Side chains at the interface of a minibinder and a GntR family regulator

A tyrosine sat at the heart of the target site, beside a phenylalanine, in a hydrophobic patch rimmed by acidic residues. It belonged to a GntR family transcriptional regulator from Bacillales.

The target sequence, possibly one domain of the protein, was: MKVNLNDQIPIFIQIADMIKDAVVEGGIKEGEQIPSTTELSDFYSINRATAQKGVGILVDEGIVEKRRGIGVFVAPEARSKLLKDRMEDFSKTYIQSLVEEAKRLEMSKEELLKRVSEHYEDY

The starting design, a minibinder of 70 residues, was: EPPKELTRSNKILLLMLLRQVSKFNRYGISGKRLERVQELLEKAREKWGEAYDKRMAKIKAHIRRLYGRQ

Structure prediction before any mutation:
């Protein structure tokens, strides 16, 4: 039985994202070992290759480092790298889409800013 | 014979999964996705017994501190 927490996103990406989130939140500290691909495979009921692909993304991005014969460990400065990347992508990921939709709805700049301000303060 | 304490890896795996539950509740996501997470949590509780319960309380307190009340 395969676990797919979001049908629109490949499982190996979801595994990678879950580990990134844990690193950002301090649930896995820099220098700590992450669960093995076998442990990920068994716990989430996914094949080993899928777990390996997920971990491979983290290695390629410099979030984790393989230590041959020992395991995979969160890289130095991984948390700050993740935070910096998320901050740099904020405008492209959220603000651009927000502005584009507001323009499709023929919302004025002033109305958009008013709604953002109210949402930020209250809700 | 369930363990008295979870391994480091099992603690992390449980945290990762519980974070998904909190995320789903916060954004109003439900249905099949939540059911699959609940199924995995139930299997972990059956496998790990009291060690699961003790760790679960700690993780829930941690998540509540980060995202507010569950």
């Amino acid at each position: 039985m395969k676990v797919n927490l979001n049908d629109q996103i490949p499982i190996f990406i979801q595994i990678a994202d879950m580990i990134k989130d844990a690193v950002v939140e301090g649930g896995i500290k820099e220098g700590e070992q992450i669960p093995s691909t076998t442990e990920l495979s068994d716990f989430y009921s996914i094949n080993r290759a899928t777990a390996q692909k997920g971990v491979g993304i983290l290695v390629d991005e410099g979030i984790v480092e393989k230590r041959r014969g020992i395991g995979v460990f969160v890289a130095p400065e991984a948390r700050s790298k993740l935070l910096k990347d998320r901050m740099e992508d904020f405008s492209k990921t959220y603000i651009q889409s927000l502005v584009e939709e507001a323009k499709r709805l023929e919302m004025s700049k002033e109305e958009l800013l008013k709604r953002v301000s109210e949402h930020y303060e209250d809700y | 014979e369930p363990p008295k304490e979870l391994t480091r890896s099992n603690k992390i795996l449980l945290l990762m999964l519980l974070r998904q539950v909190s995320k789903f509740n916060r954004y109003g996501i439900s249905g099949k996705r939540l059911e699959r997470v609940q199924e995995l949590l139930e299997k972990a509780r059956e496998k790990w017994g009291e060690a699961y319960d003790k760790r679960m309380a700690k993780i829930k307190a941690h998540i509540r501190r980060l995202y507010g009340r569950q």

Every structure here was predicted, and every statement about binding was inferred from those models without any measurement. The binder laid its first helix across the site, with further contacts from its second and third. Each variant was made from, and compared with, the current lead, which at first was the starting design.

The first variant changed binder Arg19 to Lys and Leu40 to Ile. Arg19, on the first helix, had formed a salt bridge with target Glu25, while Leu40, on the second, had rested against target Val3 and Tyr44. The pair was predicted to be tolerated, with no clear gain, and the current lead stayed. Lysine kept the salt bridge, and isoleucine met target Val3 and Phe43. Preserving the charge at one position and the hydrophobicity at the other probably explained why so little changed.

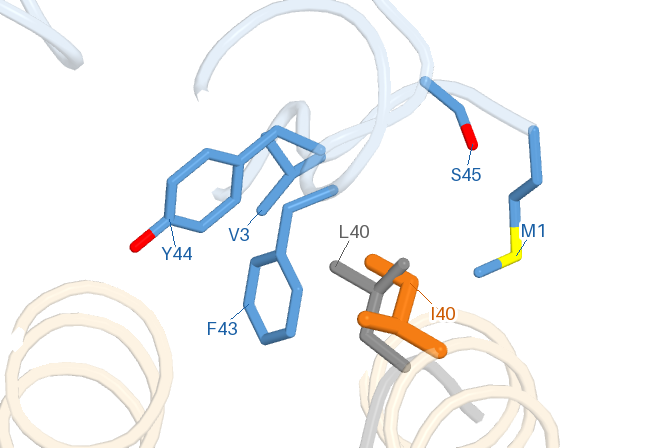
Binder Leu40 to Ile near target Val3, Phe43 and Tyr44, with the old side chain in gray, the new one in orange and target residues in blue. Here and below, any dashes link polar atoms that lie close in one sampled model; a bond that most other predictions lack is treated as absent in the text.

Next came binder Met16 to Phe with Trp48 to Asp. The methionine had reached from the first helix to target Met18, Ile19 and Tyr44, and the tryptophan, on the second, had covered target Phe43. This was a far poorer predicted binder, with no reliable placement on the target. A rigid ring may have fitted badly where a flexible chain had been, or a carboxylate may have been a poor partner for Phe43.

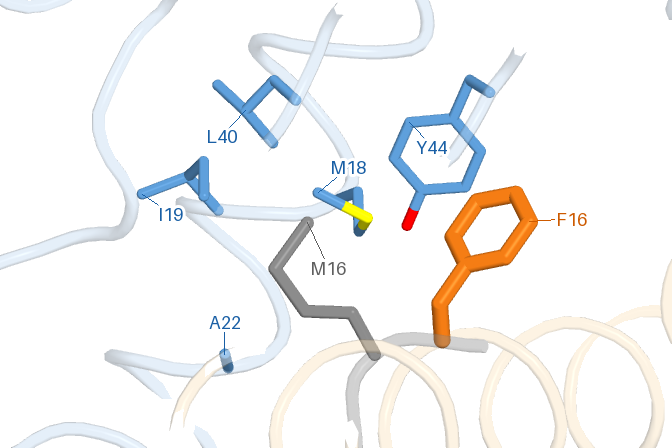
Binder Met16 to Phe among target Met18, Ile19 and Tyr44.

Another variant combined binder Leu13 to Trp with Arg36 to Asp. Leu13, on the first helix, had nestled among target Pro35, Glu39, Leu40, Phe43 and Tyr44, whereas Arg36 had only grazed target Lys2 and Asn4. These mutations were expected to reduce affinity sharply, and the modelled complex was uncertain. Tryptophan was plausibly too large for such an enclosed spot, although the charge reversal could have contributed.

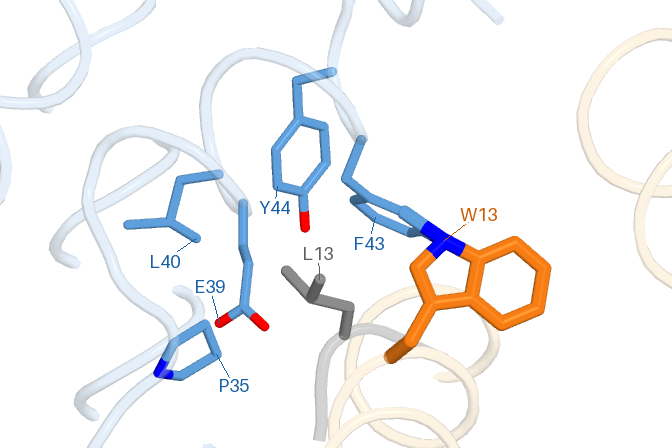
Binder Leu13 to Trp with target Pro35, Leu40, Phe43 and Tyr44.

Binder Leu17 to Tyr and Gln20 to Tyr placed two rings a turn apart on the first helix. Leu17 had touched target Phe43 and Tyr44, and Gln20 had lain against target Met18. The combination was predicted to be severely damaging. No dependable binding arrangement emerged, perhaps because one or both rings crowded the helix away from the site.

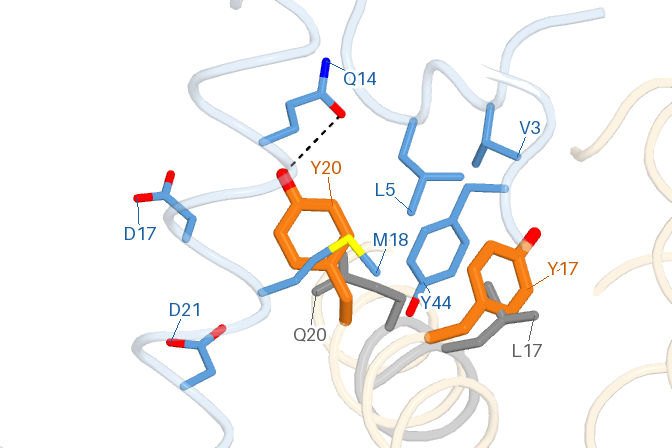
Binder Leu17 to Tyr and Gln20 to Tyr near target Gln14, Met18, Asp21 and Tyr44.

The following variant changed binder Leu13 to Phe and Met16 to Val. Both original residues had contacted target Tyr44 and its hydrophobic neighbours. A large reduction in affinity was expected, and the binder's position was left in doubt. Since both replacements were still hydrophobic, shape seemed to matter: phenylalanine is broader than leucine, and valine is shorter than methionine and less suited to a helix.

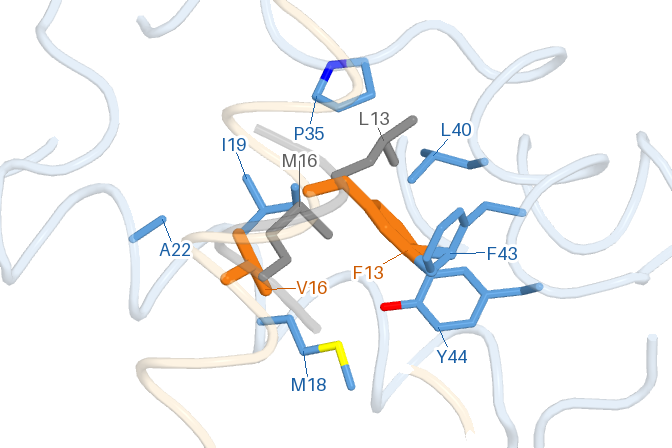
Binder Leu13 to Phe and Met16 to Val beside target Met18, Pro35, Phe43 and Tyr44.

Binder Ser9 to Val was then paired with Arg33 to Leu. Ser9, early in the first helix, had sat against target Pro35 and hydrogen bonded to Glu39. Arg33, on the second helix, had lain along target Leu5 and Asn6. The result was a much poorer predicted binder that could not be placed with confidence. Valine may have been too bulky beside the proline, or leucine may have lacked the reach and polarity to suit the target loop.

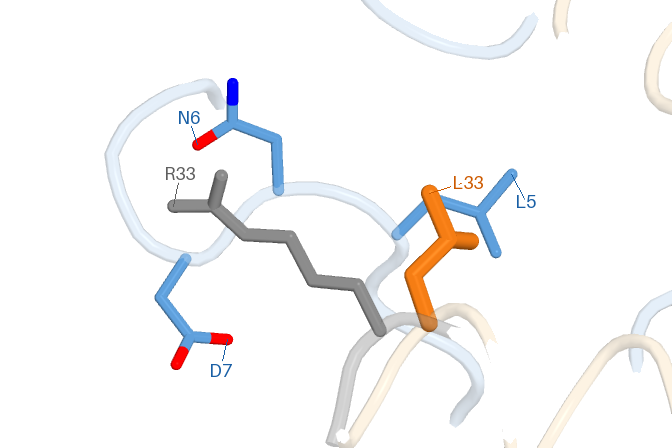
Binder Arg33 to Leu near target Leu5, Asn6 and Asp7, with the variant laid onto the earlier design's pose.

Binder Ser9 to Tyr came with Leu66 to Asn, altering the serine beside target Pro35 and Glu39 and a third-helix leucine that had leaned on target Glu25. These mutations were predicted to be highly damaging, and left no trustworthy contacts to inspect. Crowding at position 9 was again plausible, but could not be separated from the loss of the leucine.

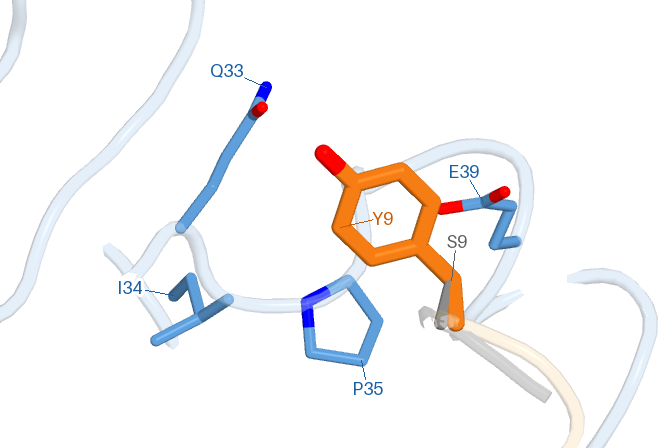
Binder Ser9 to Tyr beside target Gln33, Pro35 and Glu39.

The next variant carried binder Leu13 to Met and Trp48 to Leu. Both original side chains had touched target Phe43, with Leu13 also contacting much of the surrounding patch. It was a poorer predicted binder, though by less than the earlier losses, and its placement was uncertain. Methionine may have filled the leucine's space less snugly, or the smaller residue at position 48 may have left Phe43 exposed.

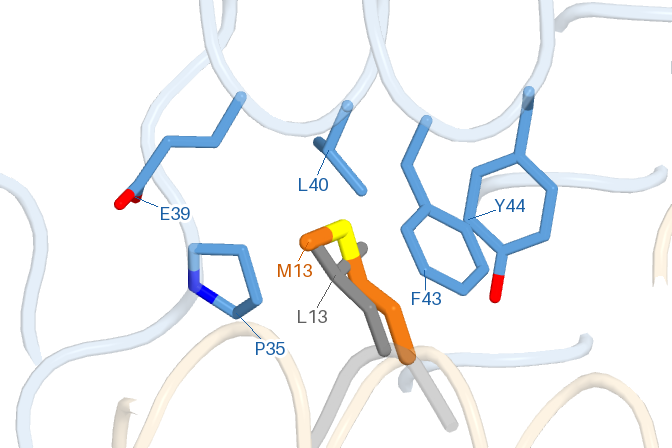
Binder Leu13 to Met among target Pro35, Leu40, Phe43 and Tyr44.

Binder Ser9 to Ala was tried with Glu46 to Lys. The serine had contacted target Pro35 and Glu39, while Glu46, on the second helix, had no consistent partner on the target. Predicted affinity was essentially unchanged, and the starting design remained the current lead. Alanine kept the Pro35 contact without the hydrogen bond to Glu39, suggesting that small size mattered more here than the hydroxyl.

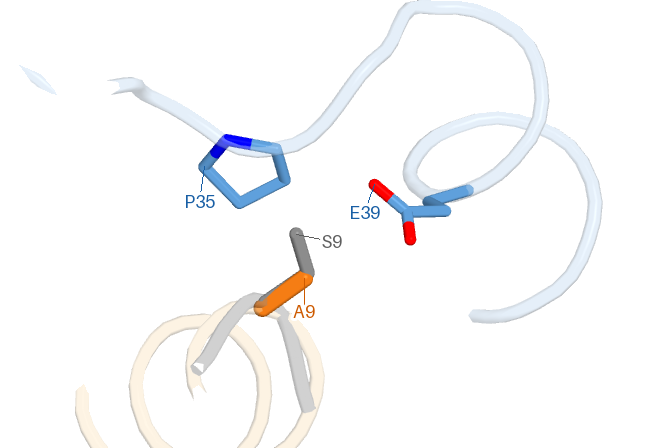
Binder Ser9 to Ala next to target Pro35 and Glu39.

Then came binder Leu17 to Ile with Val37 to Tyr. Leu17 had rested on target Phe43 and Tyr44, while Val37, on the second helix, had scarcely reached target Leu5. The pair was expected to enhance affinity greatly, and this variant became the current lead. Ile17 kept both aromatic partners, and Tyr37 met target Ile11, Gln14 and Tyr44, with a hydrogen bond to Gln14. The binder also shifted, bringing its Lys23 and Tyr27 against target Leu5 and losing a hydrogen bond from its Leu13 backbone to target Tyr44. A broader interface was the likely benefit, though neither mutation was tested alone.

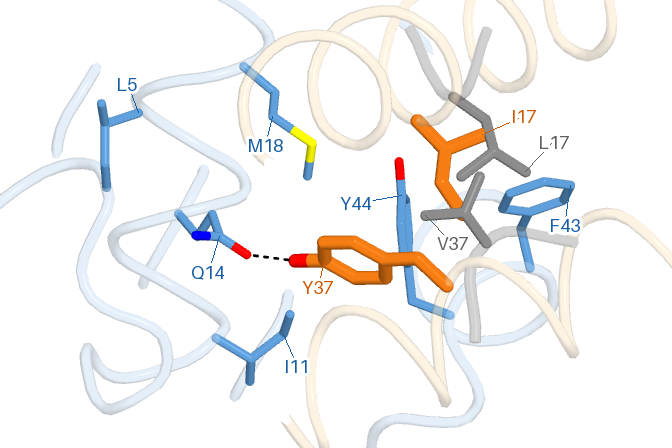
Binder Leu17 to Ile and Val37 to Tyr with target Ile11, Gln14, Phe43 and Tyr44.

On that background, binder Phe24 to His was combined with Tyr67 to Lys. Phe24, on the first helix, had pressed against target Leu5, and Tyr67, on the third, had only brushed target Glu25 and Tyr123. The mutations were predicted to be strongly damaging. His24 gave up Leu5 for a glancing contact with target Gln14, and Lys67 found no regular partner. Lost hydrophobic packing may have been responsible, although removing Tyr67 could also have mattered.

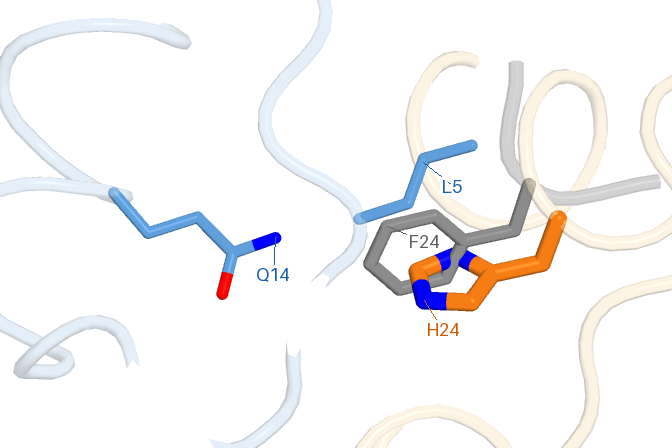
Binder Phe24 to His near target Leu5 and Gln14.

Another variant made binder Arg19 to Ser and Gln70 to Arg. In the current lead, Arg19 had formed salt bridges with target Asp21 and Glu25, while the terminal Gln70 had made no lasting contact. The changes were predicted to be tolerated, but brought no clear gain and were not kept. Ser19 hydrogen bonded to target Glu25, and Arg70 just grazed target Tyr123. Neighbours seemed to compensate for the lost arginine, as binder Gln20 gained a hydrogen bond to target Asp21 and binder Lys23 a salt bridge to target Glu25.

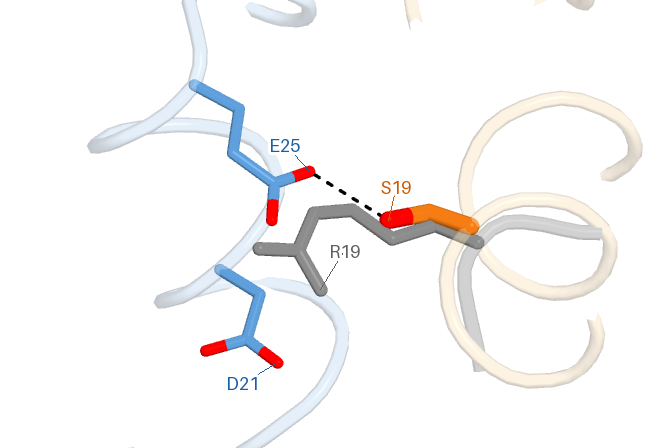
Binder Arg19 to Ser facing target Asp21 and Glu25.

Binder Arg8 to Lys was next joined with Ser9 to Ala. Arg8 had paired with target Glu32, and Ser9 with target Pro35 and Glu39. This was neither a better nor a poorer predicted binder, so the current lead stood. Lysine maintained the salt bridge and alanine stayed against Pro35, so the bond to Glu39 again looked dispensable.

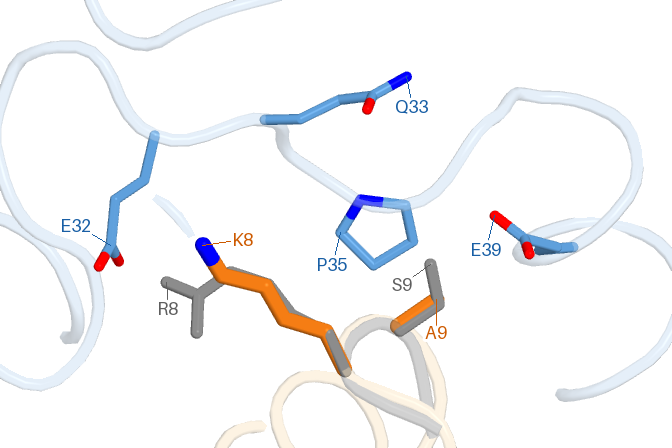
Binder Arg8 to Lys and Ser9 to Ala near target Glu32, Pro35 and Glu39.

Binder Ile17 to Met and Trp48 to Ile altered two residues that had shared target Phe43, the isoleucine also touching target Tyr44. They were expected to reduce affinity severely, and no convincing complex was modelled. Every variant lacking Trp48 had fared worse, consistent with a need for its broad ring, but each had carried a second interface mutation.

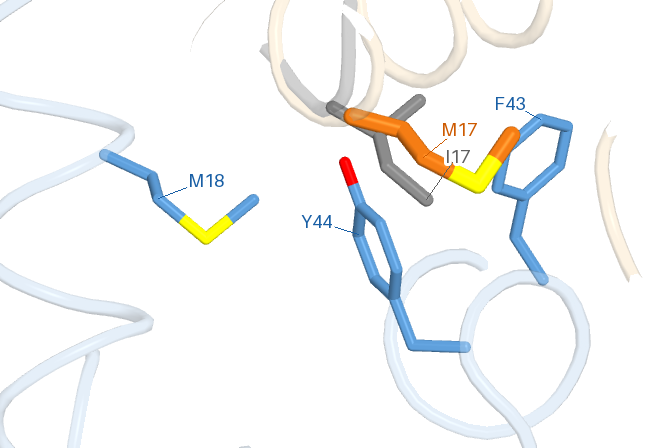
Binder Ile17 to Met beside target Met18, Phe43 and Tyr44.

Binder Arg19 to Lys was then combined with Gln20 to Met. The arginine had bridged target Asp21 and Glu25, and the glutamine had touched target Gln14 and Met18. The pair was predicted to be tolerated, without displacing the current lead. Lys19 held on to Glu25 and Met20 to Met18, which binder Tyr37 now also reached. Those contacts apparently sufficed.

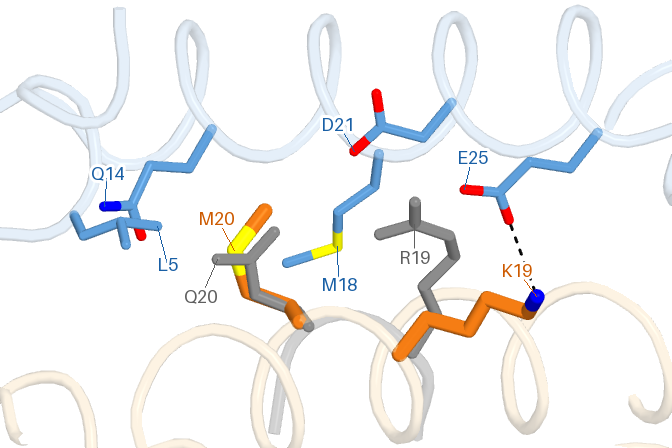
Binder Arg19 to Lys and Gln20 to Met with target Gln14, Met18, Asp21 and Glu25.

Binder Leu15 to Tyr was paired with Arg19 to Ser. Leu15, on the first helix, had touched target Gly27, and Arg19 had engaged target Asp21 and Glu25. The combination was predicted to be advantageous and became the current lead. Tyr15 lay against target Ala22 and Gly27, and both new residues hydrogen bonded to target Glu25. Binder Gln20 and Lys23 again picked up target Asp21 and Glu25, respectively. Because Ser19 had appeared in a neutral variant, the tyrosine's added packing and hydrogen bond were the likelier source of the gain, though it may have needed the smaller neighbour.

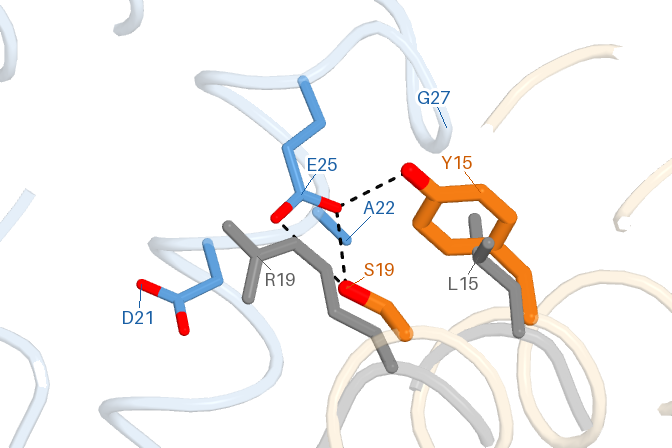
Binder Leu15 to Tyr and Arg19 to Ser near target Asp21, Ala22, Glu25 and Gly27.

That variant was the best overall and a far better predicted binder than the start. It carried Leu15 to Tyr, Leu17 to Ile, Arg19 to Ser and Val37 to Tyr.

Its sequence was: EPPKELTRSNKILLYMILSQVSKFNRYGISGKRLERYQELLEKAREKWGEAYDKRMAKIKAHIRRLYGRQ

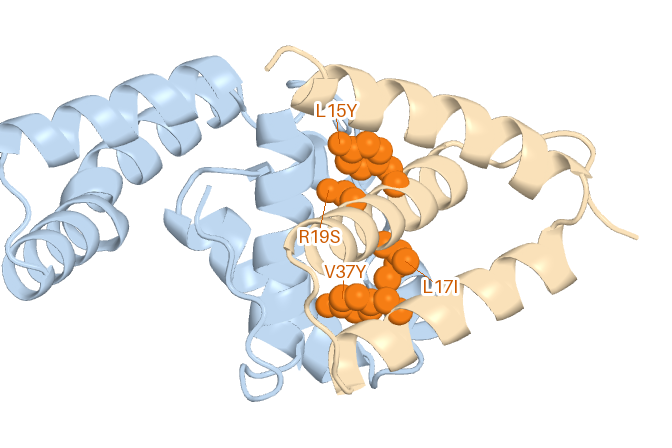
The whole final complex, with the target in pale blue, the binder in pale orange and the side chains that differ from the start as orange spheres.

Taken together, the predictions favored a closely fitted hydrophobic face over target Met18, Pro35, Phe43 and Tyr44, supplied by binder Ile12, Leu13, Met16 and Ile17 and backed by Leu40 and Trp48. Around it they favored aromatic side chains: binder Phe24 against target Leu5, and tyrosines at binder positions 15 and 37 that could both pack and hydrogen bond, to target Glu25 and Gln14. The acidic rim was more permissive, accepting arginine or lysine at binder position 8, and either of those or serine at 19, with Lys23 nearby. Position 9 suited a small serine or alanine, and position 20 a flexible glutamine or methionine.

With the caution that all mutations came in pairs, the predictions argued against larger residues at binder position 9, aromatic rings at 13, 16, 17 or 20, and giving up Phe24 or Trp48. At the centre of this site, they favored side chains of a fitting shape, and hydrophobicity alone was not enough.